# Mutations in a minibinder against a clostridial phosphohydrolase

The target was a phosphohydrolase from Clostridia.

Target sequence: MNKELTREMIKYLNGDVKRINHMLKVRAFSEIIADGEKTDEKTKDVLLSAAAVHDIGIHICEKKYGSTAGCYQEKEGPDEARKLMTSLGFPKDDIERVCFLVAHHHTYTDDMSPDYRILIEADFIVNAFEDSLNEKAVRAARKNIFRTETGKKLLDEMYLGKHCEE

Starting binder sequence: GLSPATEALVRAVMKKERIKRKDAIEEVQKDIRFFKLTPKKKRRFVEALAKSKSDDSRAILMEALAPN

Predicted starting complex, target first:
């Protein structure tokens, strides 16, 4: 069902290729981290669904506020995610969990569940490139935000001195 | 009530992300609480917001948390 939700997200974003690609990349890194952390299948399914729709509210935010700020996406995204997931027949508990993740995916806390933690880390990995973060900022995120071993390894391999001299 | 460092940060976030003051206060207070932002780190965050081309205050915050 999360693959069907991904297809519906692509249709919903209607030619916004930058946002579609962002969501696909976050979903892919979420899967990699979940597998590396040996996350159970039910939690992983919810996580991948959340990743597919975490920024689904971006067009509503632009229209309503003139801003796509994370706090506005957290406010507007859950209802749009609920609409898509309801139309596909997702169980109510899965819908509500995804809505929770969408509502908090820009909010850091110490006691995150695995799905919430992995979504935050995957989103950062993608944003580090899209926002052109320097190495010092990525090291700060590794220290202050990242908790999973797989997420830290991805930062190391992609951004922090694991690339060999050529 | 907000301290001068927090007030400056709220205003910088409002401008960078184009959000209303109420929303910026809430976001800034979450960041202060989670990252334990000192007045020095708040000022560094303000400076990073002003210099960065990114629209994402969360990514920019990592620059302010980096060692000197």
């Amino acid at each position: 069902m999360n693959k069907e939700l991904t297809r519906e997200m692509i249709k919903y974003l209607n030619g916004d290729v930058k946002r579609i690609n962002h969501m696909l990349k976050v979903r892919a890194f979420s899967e990699i981290i979940a597998d590396g952390e040996k996350t159970d299948e039910k939690t992983k399914d919810v996580l991948l669904s959340a990743a597919a729709v975490h920024d689904i509210g971006i067009h509503i935010c632009e229209k309503k506020y003139g801003s796509t700020a994370g706090c506005y996406q957290e406010k507007e995204g859950p209802d749009e995610a609920r609409k898509l997931m309801t139309s596909l027949g997702f169980p109510k508990d899965d819908i509500e969990r995804v809505c929770f993740l969408v509502a908090h995916h820009h909010t850091y806390t110490d006691d995150m569940s695995p799905d919430y933690r992995i979504l935050i880390e995957a989103d950062f990995i993608v944003n580090a490139f899209e926002d052109s973060l320097n190495e010092k900022a990525v090291r700060a995120a590794r220290k202050n935000i990242f908790r999973t071993e797989t997420g830290k390894k991805l930062l190391d391999e992609m951004y922090l001195g694991k690339h060999c001299e050529e | 009530g907000l301290s001068p460092a927090t007030e400056a940060l709220v205003r910088a976030v409002m401008k960078k992300e184009r959000i209303k003051r109420k929303d910026a206060i809430e976001e800034v207070q979450k960041d202060i609480r989670f990252f334990k932002l000192t007045p020095k780190k708040k000022r560094r965050f303000v400076e990073a917001l002003a210099k960065s081309k990114s629209d994402d205050s969360r990514a920019i915050l990592m620059e302010a948390l980096a060692p000197n």

All structures and binding outcomes described here were predicted by computation, and none was measured.

## Binder helices 2 and 4

Trial 1 introduced E27F and R58N, which were predicted to be very harmful to binding. Binder E27 had rested against target C71, while R58 had hydrogen-bonded to target Y108 and the backbone of H106. The variant could not be placed reliably on the target. Asparagine may have been too short for this site, or phenylalanine too bulky beside C71.

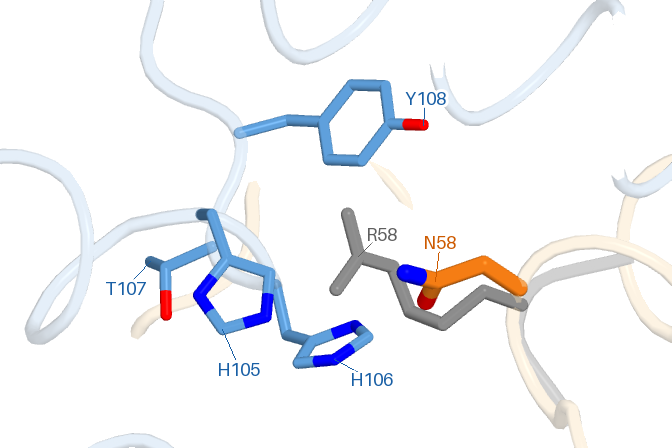
R58N near target H106 and Y108, with the old side chain in gray, the new one in orange and target residues in blue. In every panel, a dashed line is a polar contact in that particular model; the text goes by what most predictions agree on, which may be fewer bonds.

In trial 2, adding F34K and A66V to the starting design loosened its predicted grip. Binder F34 had lain against target Y108, T109 and D110. Lysine kept Y108 and formed a salt bridge with D110, but lost T109 and approached the like-charged R147. V66 touched target A140 as well as K136. The new salt bridge may not have repaid the loss of an aromatic surface.

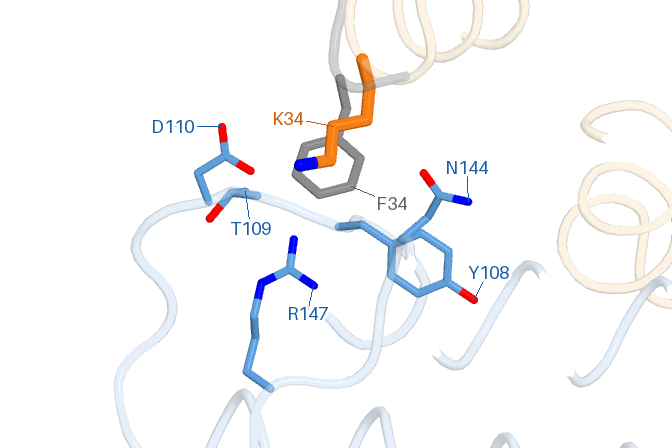
F34K with target Y108, T109, D110 and R147.

In trial 3, M62F and P67D improved modelled target engagement, and both were carried forward. Binder M62 had occupied a nonpolar patch formed by target F124, A137, A140, A141 and I145. Phenylalanine retained these contacts and also reached Y108, suggesting that its broad ring filled the site more completely. Position 67 only grazed target K136 before and after.

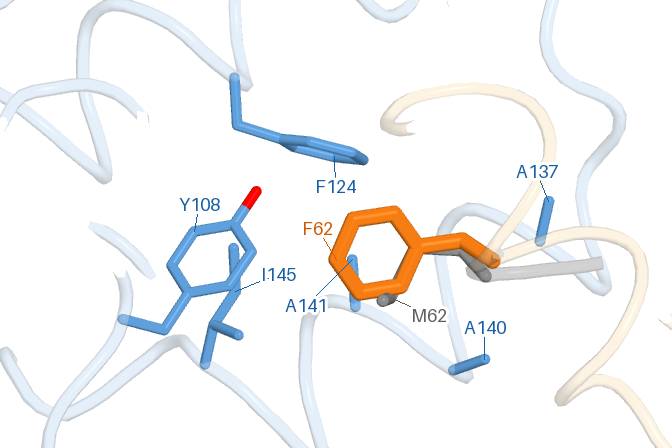
M62F among target Y108, F124, A137, A140, A141 and I145.

## Contacts around target Y72 and Y108

In trial 4, predicted affinity after I19V and D23N was sharply reduced. Binder I19 had sat against target C71 and Y72, and D23 had made a hydrogen bond to Y72 and a salt bridge with K75. No dependable binding arrangement emerged. Valine offers less nonpolar surface and asparagine cannot form the salt bridge, so either change could have weakened this end of the interface.

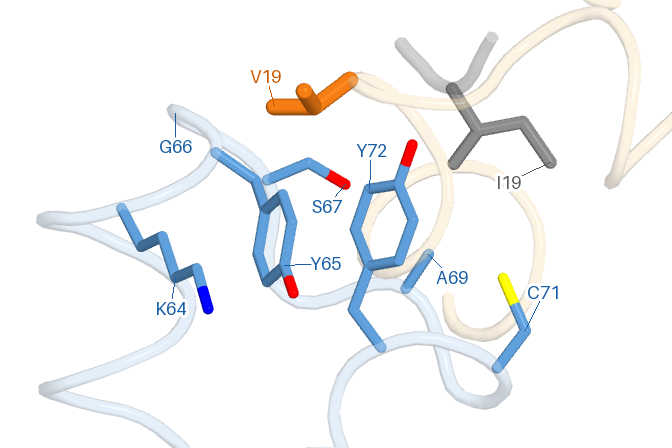
I19V, laid onto the earlier design's pose, near target A69, C71 and Y72.

The F35R and E63V variant of trial 5 was expected to be much less able to bind. Binder F35 had nestled against target Y108, N144 and I145, whereas arginine only brushed Y108 and I145. V63 made closer contact with target A137 than glutamate had. A flexible, charged side chain was probably a poor substitute for the ring on this largely nonpolar surface.

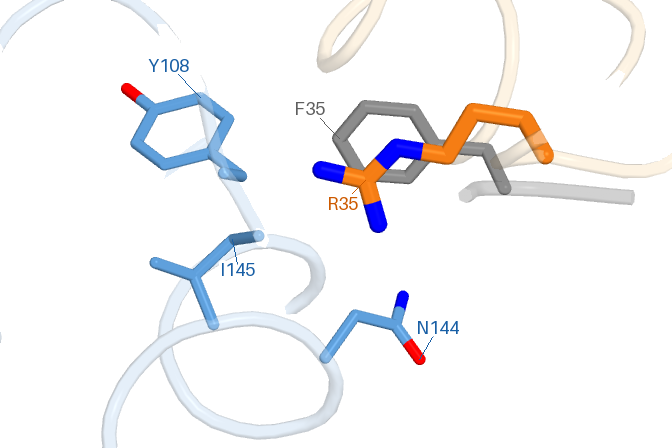
F35R with target Y108, N144 and I145.

For predicted binding, K20R and F62K in trial 6 were severely detrimental. Binder K20 had hydrogen-bonded to target Y72 through its backbone, which arginine could in principle also do. F62 had filled the patch around target F124 and I145. The complex could not be modelled with confidence, and the cost of burying a lysine charge in that patch was the likelier cause.

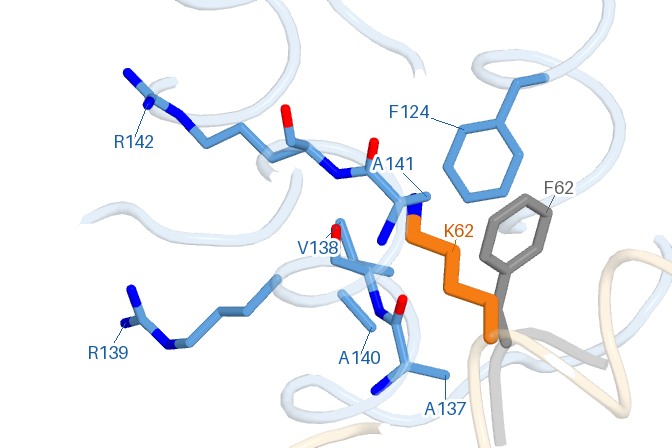
F62K, laid onto the earlier design's pose, near target F124, A137, A140 and A141.

In trial 7, grafting E27Q and A66H onto the best design so far left its predicted grip about the same, and neither was kept. Glutamine removed a like-charge approach to target E74 but had only glancing contact with C71. Histidine touched target K136, as alanine had. Both positions may have been tolerant of these residues, or small effects may have cancelled.

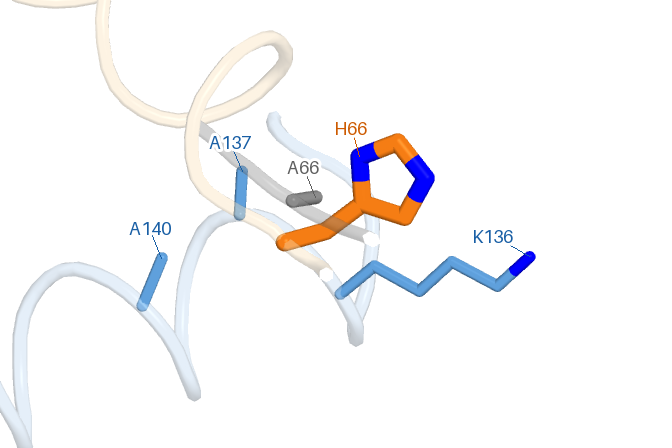
A66H with target K136, A137 and A140.

In trial 8, I19D and F34L greatly reduced modelled engagement. Binder I19 had contacted target C71 and Y72, and F34 had contacted Y108 and T109. With no trustworthy model of the variant, the cause remained uncertain. Aspartate put a charge where a nonpolar side chain had been, while leucine lacked the flat face that suits a neighbouring tyrosine.

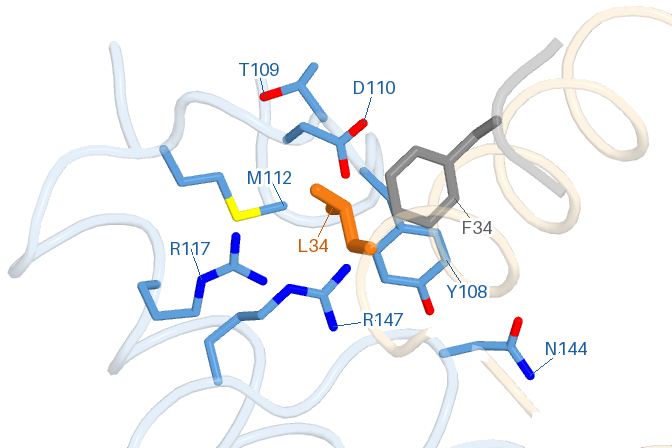
F34L, laid onto the earlier design's pose, near target Y108, T109 and D110.

Computed affinity after E17L and I19F, in trial 9, fell steeply. Binder L17 kept the backbone hydrogen bond to target S67 but lost contact with A69. F19 reached A69 while retaining C71 and Y72, and binder E27 came away from C71. The rigid ring may have displaced its neighbours, although these modest changes did not readily explain so large a drop.

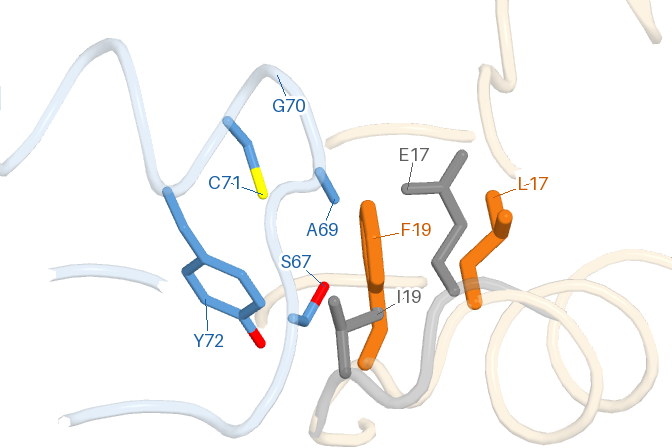
I19F and E17L with target S67, A69, C71 and Y72.

The I19M and R58K variant of trial 10 was predicted to be better able to bind, and it became the best design so far. Binder M19 kept target Y72 and exchanged C71 for A69. K58 gave up arginine's hydrogen bond to the target H106 backbone and only skimmed H106 and Y108, while binder D56 gained contact with target D131. Flexible methionine may have fitted its site better, but the contacts did not show which mutation produced the gain.

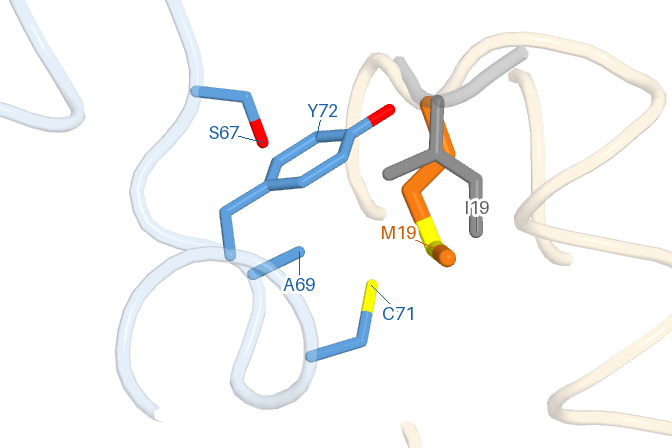
I19M with target S67, A69, C71 and Y72.

## The edges of the interface

For binding to the target, E27R and I60Q in trial 11 were predicted to be harmful. Binder R27 lost the contact with target C71 and found no stable replacement, while position 60 stayed marginal to target L133. Binder K58 gained a salt bridge with target D123, but M19 left Y72, and S54 and D56 no longer rested against D131. These scattered losses suggested a small shift of the whole binder.

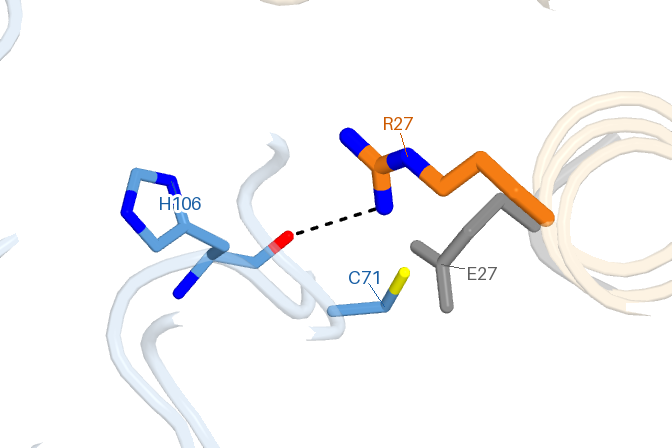
E27R with target C71 and H106.

In trial 12, introducing K20P and E63V weakened the modelled grip. Proline, which has no backbone NH to donate, lost the hydrogen bond from binder position 20 to target Y72, and neighbouring M19 lost target A69. V63 had only slight contact with target A137, against which E63 had by then settled. A new hydrogen bond from binder N68 to target K136 apparently did not compensate.

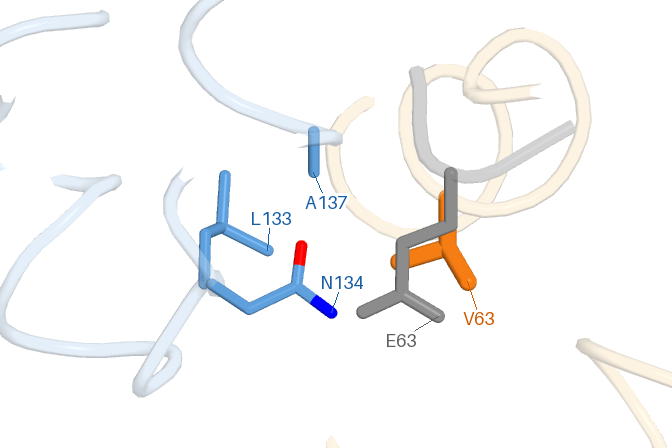
E63V with target L133, N134 and A137.

## The patch around target F124 and its surroundings

In trial 13, K42I and F62M lowered predicted engagement. Binder position 42 made no lasting target contact with either side chain. Returning to methionine at 62 preserved the nonpolar patch contacts but lost target Y108, and the hydrogen bond from binder S54 to target D131 also disappeared. This supported a preference for phenylalanine, though an indirect effect of K42I could not be excluded.

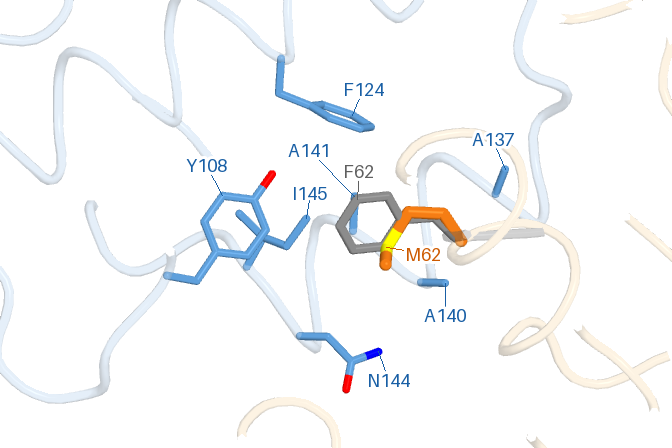
F62M among target Y108, F124, A140 and I145.

Expected affinity after F62I and E63L, in trial 14, was greatly reduced. Binder I62 stayed in the patch without reaching target Y108, and L63 touched target A137 as glutamate had. Binder D56 and A59 lost contact with target D131, although M19 regained C71 and K58 bonded to the H106 backbone. Shorter, branched isoleucine may have filled the site poorly and altered the seating of helix 4.

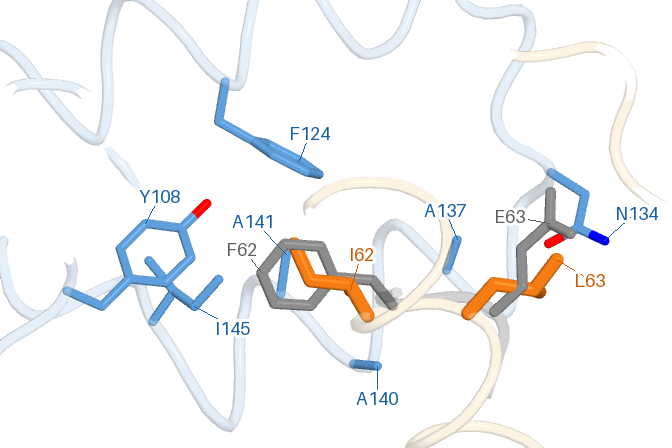
F62I and E63L with target Y108, F124, A137 and I145.

The F35H and A59S variant of trial 15 was predicted to bind less well. Binder H35 kept target Y108 but lost N144 and I145. S59 retained alanine's contacts with target D131 and L133 and added a hydrogen bond to D131, while binder D56 lost its contact there. The smaller, more polar ring at 35 plausibly cost more than the new bond supplied.

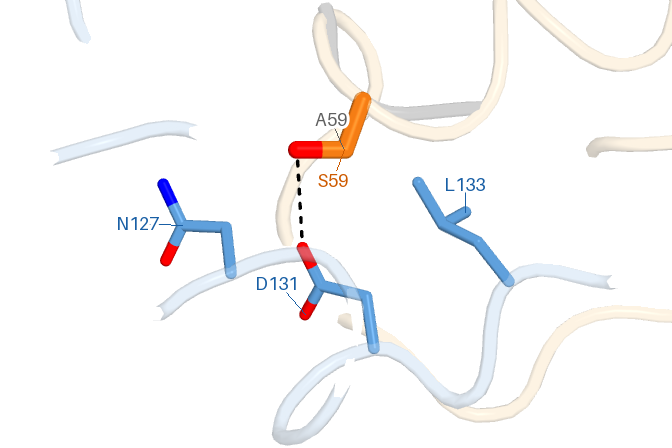
A59S with target N127, D131 and L133.

For modelled binding, E17L and F62Y in trial 16 were strongly unfavourable. Binder L17 again kept its backbone bond to target S67 and lost A69. Y62 hydrogen-bonded to target Y108 but lost A140, and the bond from binder S54 to target D131 was absent. The hydroxyl may have shifted the ring, but E17L had also accompanied the large drop in trial 9 and could have been responsible.

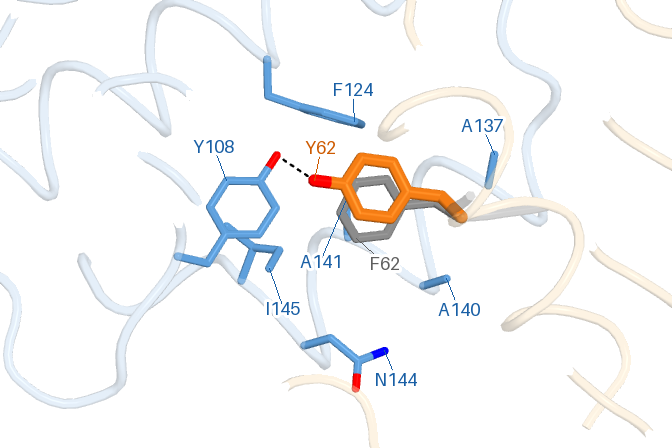
F62Y among target Y108, F124, A140 and I145.

## The loop facing target G66

In trial 17, adding R18W and F34M to the best design so far greatly loosened its predicted grip. Binder R18 had hydrogen-bonded to the backbone of target G66, and F34 had lain against target Y108 and T109. No convincing complex was obtained. Bulky tryptophan may have been unable to reproduce the arginine's bond, and methionine removed the ring beside Y108.

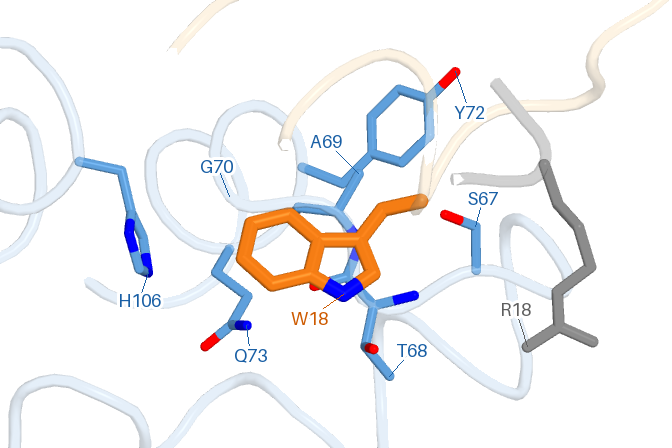
R18W, laid onto the earlier design's pose, near target S67, A69 and Y72.

## The resulting interface

The best design overall came from trial 10 and carried I19M, R58K, M62F and P67D. It was predicted to bind far better than the starting design, and its interface was modelled with confidence.

Final binder sequence: GLSPATEALVRAVMKKERMKRKDAIEEVQKDIRFFKLTPKKKRRFVEALAKSKSDDSKAILFEALADN

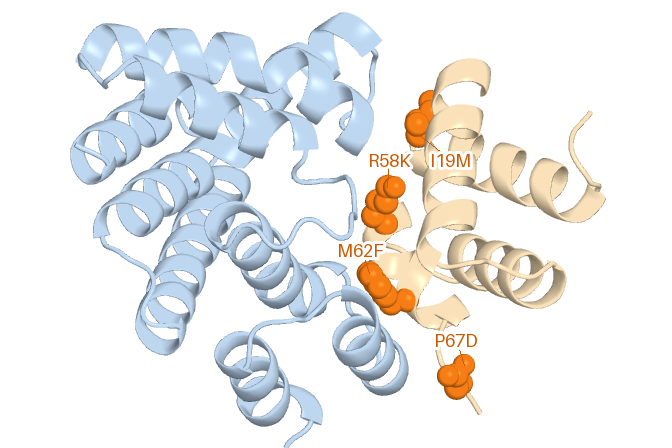
The whole final complex, with the target in pale blue, the binder in pale orange and side chains that differ from the start as orange spheres.

Because mutations were made in pairs, preferences at single positions remained inferences. The predictions favored a large, nonpolar aromatic at binder position 62, spanning target Y108 and the patch of F124, A137, A140, A141 and I145. Variants with methionine, isoleucine, tyrosine or lysine there all fared worse than those they were compared with. Phenylalanine was also favored at binder positions 34 and 35, against target Y108, T109, N144 and I145.

At the other end, the favored design placed a flexible, nonpolar methionine at binder position 19 against target A69 and Y72. Polar contacts surrounded it, from the backbones of binder E17 and K20 to target S67 and Y72, from R18 to G66, and from D23 to Y72 and K75. Binder S54 and the small A59 met target D131, while the contact from position 58 to target H106 appeared dispensable.

The predictions argued against charge at binder positions 19, 35 and 62, leucine at 17, proline at 20, and nonpolar replacements for E63. They also disfavored giving up close nonpolar contact in exchange for a new hydrogen bond or salt bridge.